# A minibinder against a RelE/ParE family toxin

The starting design is a 79-residue minibinder that rests its second and third helices against a largely loop-built surface of its target, a type II toxin-antitoxin system RelE/ParE family toxin from Bacteroidia.

Target sequence: MRYKVKWTLSAQNDFDLITDYLLENWSDSVLQKFIEITEASIQQIIRFPTLFPIIYKKERVRKCVLTKQNTLYYKIKDSEIQILRIFDTRLNPSKLQF

Starting binder sequence: MKKSKEEKKKEKKEEFAKEVRALRAELLALYNEKKIKLSPSELKFLINVFDSNIENYDEEDEEDVMKSIGKLFKFLLSQ

The two are predicted to dock like this:
Amino acid sequence: MRYKVKWTLSAQNDFDLITDYLLENWSDSVLQKFIEITEASIQQIIRFPTLFPIIYKKERVRKCVLTKQNTLYYKIKDSEIQILRIFDTRLNPSKLQF
Amino acid sequence: MKKSKEEKKKEKKEEFAKEVRALRAELLALYNEKKIKLSPSELKFLINVFDSNIENYDEEDEEDVMKSIGKLFKFLLSQ
Repeated sequence: MRYKVKWTLSAQNDFDLITDYLLENWSDSVLQKFIEITEASIQQIIRFPTLFPIIYKKERVRKCVLTKQNTLYYKIKDSEIQILRIFDTRLNPSKLQF
Repeated sequence: MKKSKEEKKKEKKEEFAKEVRALRAELLALYNEKKIKLSPSELKFLINVFDSNIENYDEEDEEDVMKSIGKLFKFLLSQ
């Protein structure tokens, strides 16, 4: 089965904030590593969509840990993988809204 | 002998966790025997996925999770 990846506006904003933070406070090398890990993890989600556990049962949201600081949240709807949020413990230490 | 709904659910969670830990051990064995190609960081990533499933059991998702784990092993062994 082939899944289409869709980024919500919230997920895109999360990603942009994290990449801006990494570039401003760390380095291009750290930024590129984060991008590579995110892309590789999304490819694993596409290949094995139900490999990662559901952590919000009502919403059927799944959790994929990217790094010690970053976690990606997604759900499967029909033939889409919807990237809902990407949290960074340095920027967004708490509440998830879906 | 009649078990409560909560006791049955706890037993299913424990059975799932035992099976996932066995699969995690199999992944490590395949890696150590050089029967699959993974970098150390890729191995660590997958181990964390297995651990996350042990910690976040969802009864309704169990079959789908196990199916994905099976596909993962087929993919790794086909490399």

On binder helix 2, Phe45, Val49 and Asn53 cover target Leu51, Phe52 and Pro53. Helix 3 runs along target Arg47, Phe48, Thr50 and Leu51, and acidic residues around its start pair with target Arg60 and Arg62.

All complexes here are modeled, and the binding outcomes are predicted from them, not measured. Each mutant is made from and compared with the template, the best design so far.

## The central loop and its flanks

What does Val49→His + Asp61→Tyr + Asp64→Thr do?

The mutant scores far below the template. Binder Val49 lay against target Leu51 and Phe52, Asp61 paired with target Arg62, and Asp64 touched target Thr50. No reliable pose emerges, but a polar ring on a nonpolar patch and a lost charge pair are plausible costs.

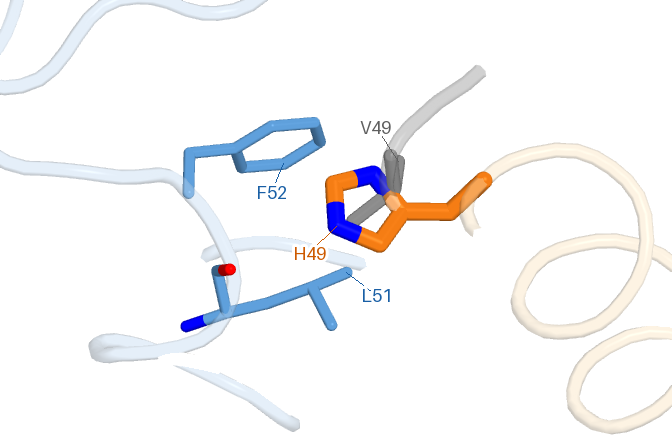
Val49→His beside target Leu51 and Phe52, with the old side chain gray, the new one orange and target residues blue. Each close-up shows one of several predicted models, with close polar atoms joined by dashes; the text counts only contacts that most of the models share.

How does Asn53→Gly + Val65→Ser + Phe75→Tyr fare?

Predicted affinity is much lower, and the binder's placement is uncertain. Glycine cannot reproduce the side-chain contacts of binder Asn53, which hydrogen-bonded to the target's Leu51 backbone, and it may loosen helix 2. The other replacements could also contribute.

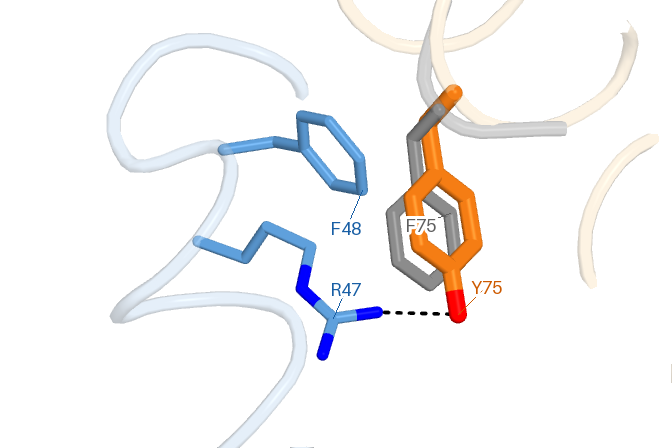
Phe75→Tyr with target Arg47 and Phe48.

What follows from Phe45→Met + Asn53→Thr + Tyr57→Phe?

This mutant scores far below the template. Binder Met45 loses the ring's contact with target Phe52, and the shorter Thr53 only grazes target Leu51 and Pro53. Binder Ser52 and Asn56 also lose their packing. A backbone hydrogen bond from Phe57 to target Lys57 apparently cannot compensate.

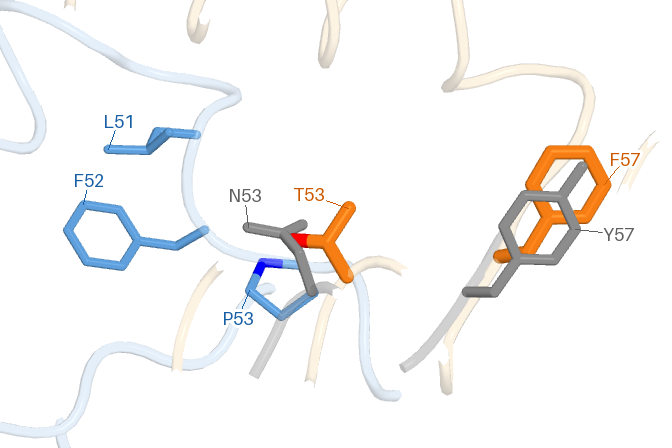
Asn53→Thr + Tyr57→Phe with target Leu51, Phe52 and Pro53.

Where does Phe45→Lys + Lys71→Glu land?

It scores above the template, and both replacements carry forward. Binder Lys45 trades packing against target Phe52 for a hydrogen bond to the target's Leu66 backbone, a job suited to a long side chain ending in an amine. Binder Glu71 keeps the contact with target Phe48, while Asn56 releases target Pro53 and Ile55. Either replacement could account for the gain.

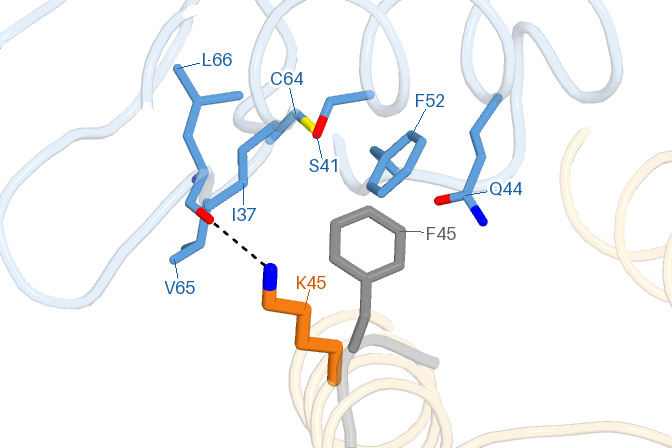
Phe45→Lys among target residues including Gln44, Phe52 and Leu66.

What happens with Phe50→Met + Asp61→Leu?

Predicted affinity is far lower, with no dependable pose. Binder Phe50 only brushed target Leu51, whereas Asp61 rested on target Ile54 and formed a salt bridge with target Arg62. Leucine is similar in shape to aspartate but uncharged, so the lost pairing is a likely cost.

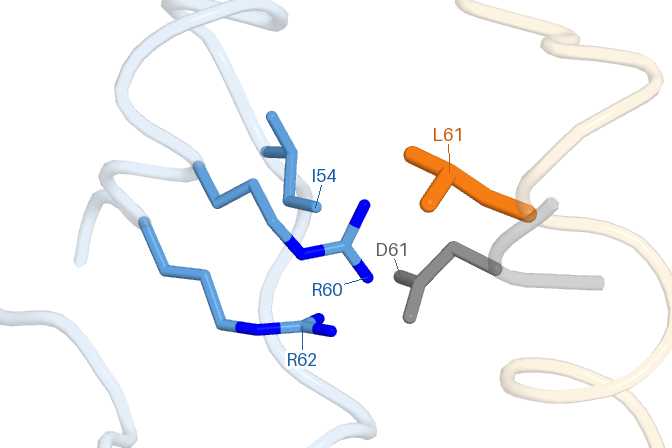
Asp61→Leu with target Ile54, Arg60 and Arg62.

## The helices over target Thr50 and Leu51

How does Lys9→Tyr + Glu62→Ala + Ser68→Ala compare?

Predicted affinity is higher, and this mutant becomes the template. Binder Ala68 gives up serine's hydrogen bonds to target Thr50 and Leu51 but still nestles against both, where a methyl group may be easier to bury than a hydroxyl. Binder Tyr9 just reaches target Lys57, and position 62 has no lasting contact before or after. The contacts do not settle which replacement helps.

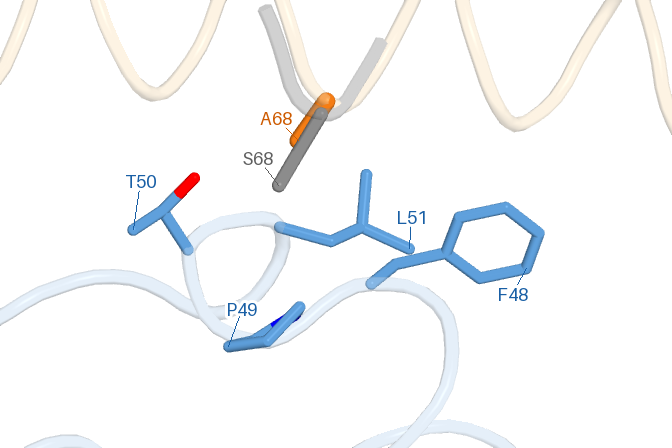
Ser68→Ala with target Phe48, Pro49, Thr50 and Leu51.

What comes of Asp58→Leu + Ala68→Ile + Glu71→Ser?

The result scores far below the template and cannot be placed reliably. Binder Leu58 lacks the charge that paired with target Arg60, and Ser71 has less reach toward target Phe48. Branched isoleucine may also be too bulky where alanine met target Thr50 and Leu51.

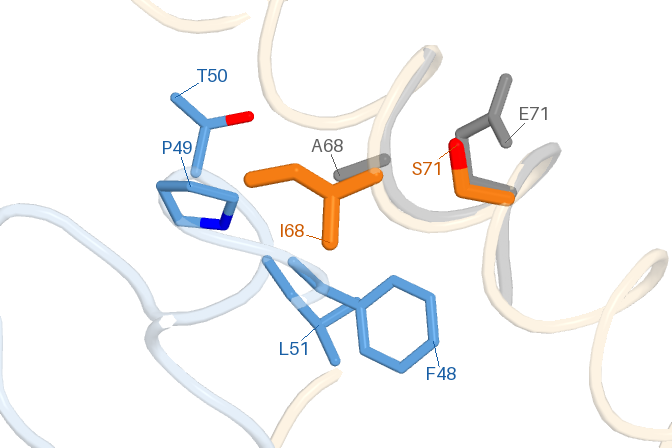
Ala68→Ile + Glu71→Ser laid onto the template's pose, near target Phe48, Thr50 and Leu51.

What is the effect of Leu46→Gly + Ile69→Asn?

Predicted affinity is much lower. Both original binder residues only skimmed target Leu51, and the mutant has no trustworthy pose, so contacts explain little. Losing two nonpolar side chains may disturb the packing of the binder's own helices.

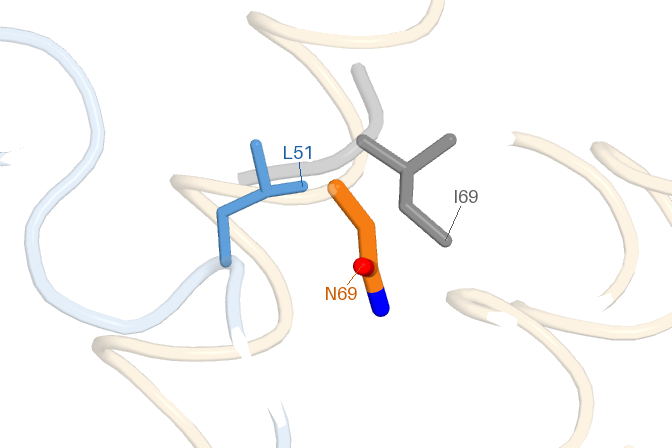
Ile69→Asn with target Leu51.

How about Leu46→Lys + Asp61→Glu?

This pair scores far below the template, with its placement unresolved. Glutamate keeps the charge of binder Asp61, but its extra carbon may spoil the fit against target Ile54 and Arg62. Alternatively, a charged Lys46 may sit poorly near target Leu51.

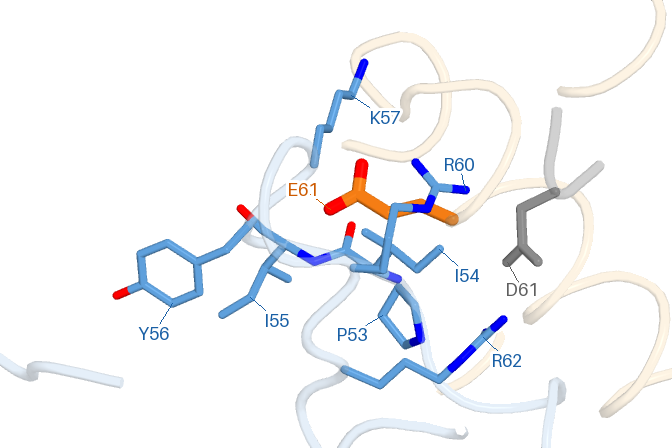
Asp61→Glu laid onto the template's pose, near target Ile54, Arg60 and Arg62.

What does Lys45→Ile + Phe50→Ile + Glu71→Asp bring?

It brings a much lower predicted affinity. The side chain of binder Ile45 cannot hydrogen-bond to the target's Leu66 backbone, and Ile50 loses a faint touch on target Leu51. Binder Asp71 still meets target Phe48, and Asn56 regains target Pro53. The missing hydrogen bond is a plausible cause, though not an isolated one.

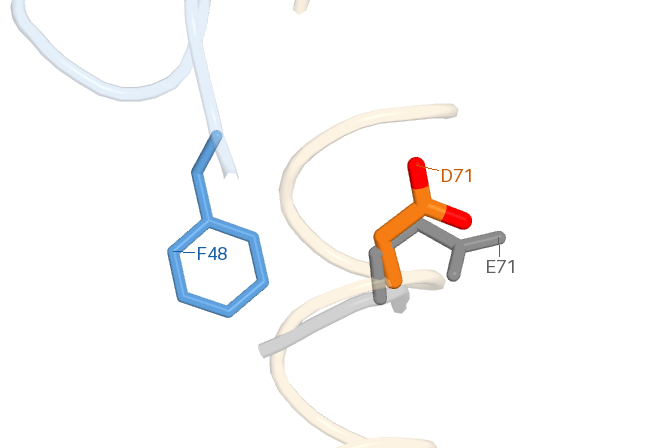
Glu71→Asp with target Phe48.

Where does Asn53→Ile + Asp64→Tyr + Leu72→Trp rank?

It scores far below the template and yields no convincing pose. Isoleucine lacks the amide that binder Asn53 offered to the target's Leu51 backbone. The two large rings may also crowd places where smaller side chains met target Thr50, Phe48 and Leu51.

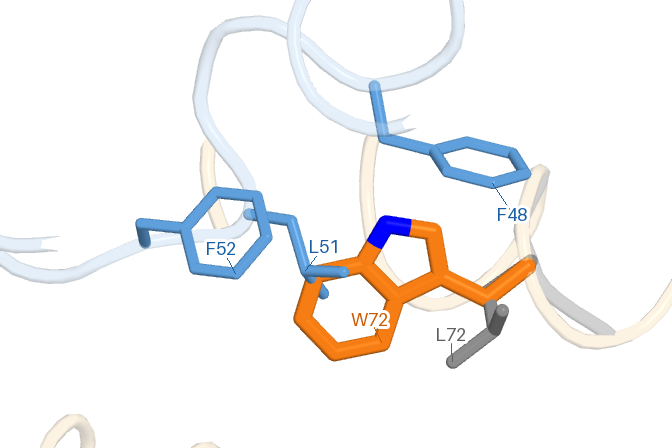
Leu72→Trp laid onto the template's pose, with target Phe48, Leu51 and Phe52.

How does the design respond to Phe50→Leu + Asn53→Tyr + Glu60→Leu?

Its predicted affinity is far lower, and its position on the target is unclear. Binder Phe50 and Glu60 made only glancing contacts, so suspicion falls on losing Asn53, whose compact amide fitted against target Leu51 and Pro53.

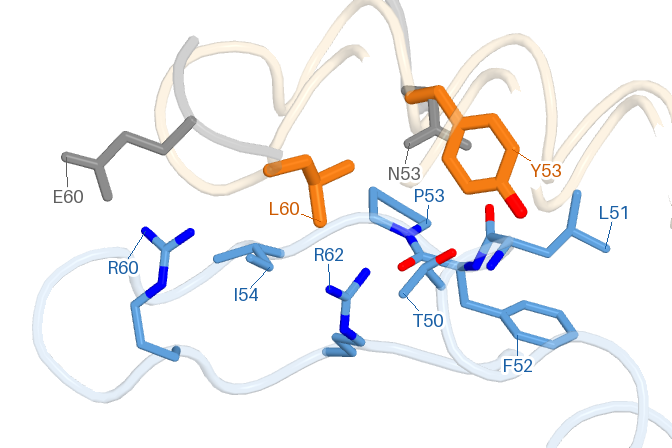
Asn53→Tyr + Glu60→Leu laid onto the template's pose, near target Leu51, Pro53 and Arg60.

## Around target Phe48 and the interface edges

What results from Val65→Thr + Phe75→Tyr?

The mutant scores about level with the template, which is retained. Binder Thr65 adds a hydrogen bond to the target's Thr50 backbone, and Tyr75 covers target Arg47 and Phe48 as phenylalanine did. Tyrosine thus seems tolerated, suggesting that Asn53→Gly or Val65→Ser drove the drop when it was tried earlier.

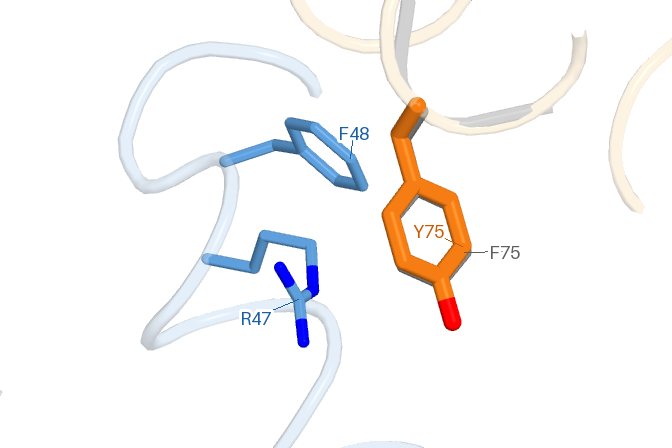
Phe75→Tyr beside target Arg47 and Phe48.

How does Asp61→Ser + Phe75→Ile perform?

Predicted affinity is much lower. Short, neutral binder Ser61 loses the salt bridge to target Arg62 and scarcely reaches target Ile54. Binder Ile75 keeps its neighbors, but Lys45, Glu71 and Leu72 let go of target Leu66, Phe48 and Leu51, respectively. The binder appears to shift, and new contacts from its Asp58 to target Ile54 and its Glu60 to target Arg60 do not make up the loss.

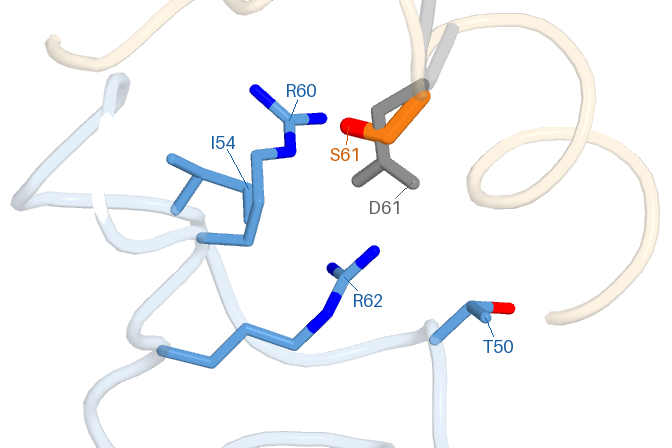
Asp61→Ser with target Thr50, Ile54, Arg60 and Arg62.

What is the outcome of Leu46→Gln + Ser52→Arg + Phe75→Tyr?

Predicted affinity is essentially unchanged, so the template stays. Binder Gln46 hydrogen-bonds to target Gln44, Arg52 reaches target Val65, and Tyr75 preserves the ring's packing. These gains may be offset as binder Tyr57 loses its backbone hydrogen bond to target Lys57 and Leu72 leaves target Leu51.

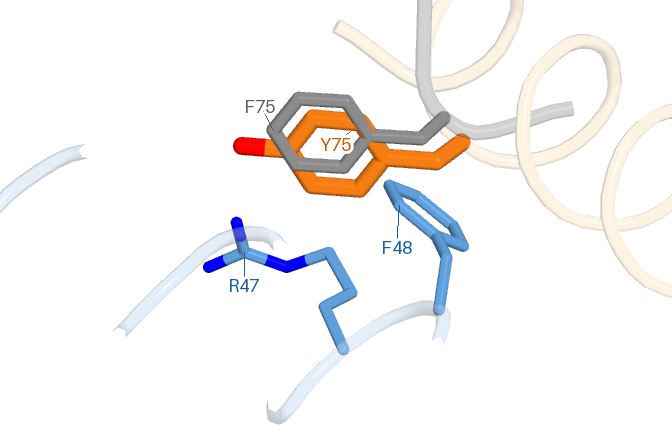
Phe75→Tyr near target Arg47 and Phe48.

What about Tyr57→Val + Leu72→Met?

Together they score far below the template. Binder Val57 loses the backbone hydrogen bond to target Lys57, Met72 touches target Phe48 but not Leu51, and Lys45 parts from target Leu66. Binder Asp58 and Asp61 gain contacts with target Lys57 and Arg60, respectively. The previous mutant tolerated the first two losses, so the Lys45 bond or an altered loop shape may matter more.

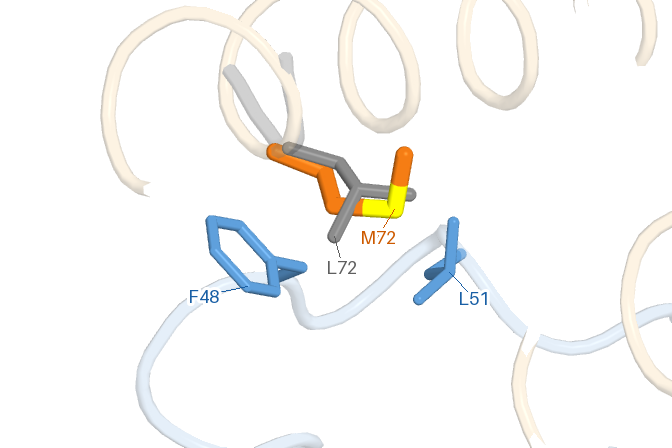
Leu72→Met with target Phe48 and Leu51.

How does Ser52→Asp + Phe75→Tyr turn out?

It scores about the same as the template and is not carried forward. Binder Asp52 rests on target Pro53 and forms a salt bridge with target Lys63, while Tyr75 stays on target Arg47 and Phe48. Binder Tyr57 loses its backbone hydrogen bond, which may cancel any benefit of the new charge pair.

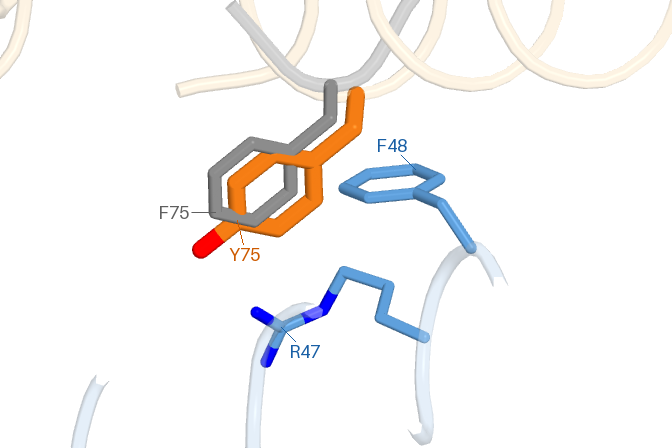
Phe75→Tyr alongside target Arg47 and Phe48.

## The whole interface

The best design overall carries Lys9→Tyr + Phe45→Lys + Glu62→Ala + Ser68→Ala + Lys71→Glu. Its predicted affinity is higher than the starting design's, and its interface is modeled with confidence.

Final binder sequence: MKKSKEEKYKEKKEEFAKEVRALRAELLALYNEKKIKLSPSELKKLINVFDSNIENYDEEDAEDVMKAIGELFKFLLSQ

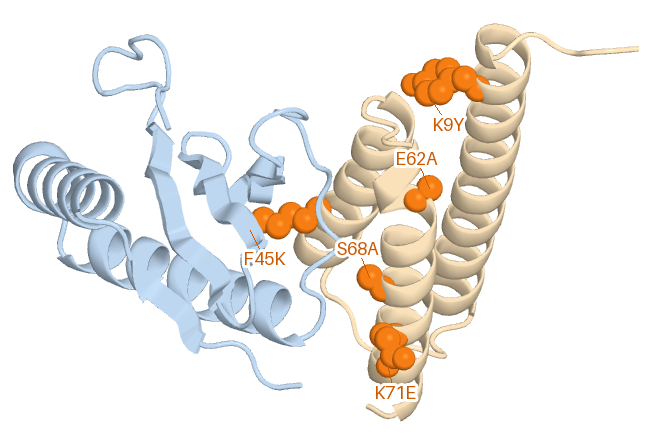
The final complex, with the target pale blue, the binder pale orange and side chains that differ from the start as orange spheres.

Because every mutant combines replacements, preferences at single positions are inferences. The predictions favor a close nonpolar fit over target Phe48, Thr50, Leu51 and Phe52, supplied by binder Val49, a small Ala68 and Leu72. Beside these, binder Glu71 and either phenylalanine or tyrosine at 75 lie against target Phe48.

Around that center, they favor hydrogen-bond donors at binder Lys45 and Asn53 facing the target backbone, Asp64 against target Thr50, and aspartates at 58 and 61 opposite target Arg60 and Arg62. Every mutant that replaces binder Asn53 or Asp61 scores far below its template, as does every one that replaces binder Phe50, despite its slight contact. The predictions also discourage bulky replacements at binder positions 64, 68 and 72, and show no net reward for extra polar contacts from positions 46, 52 and 65.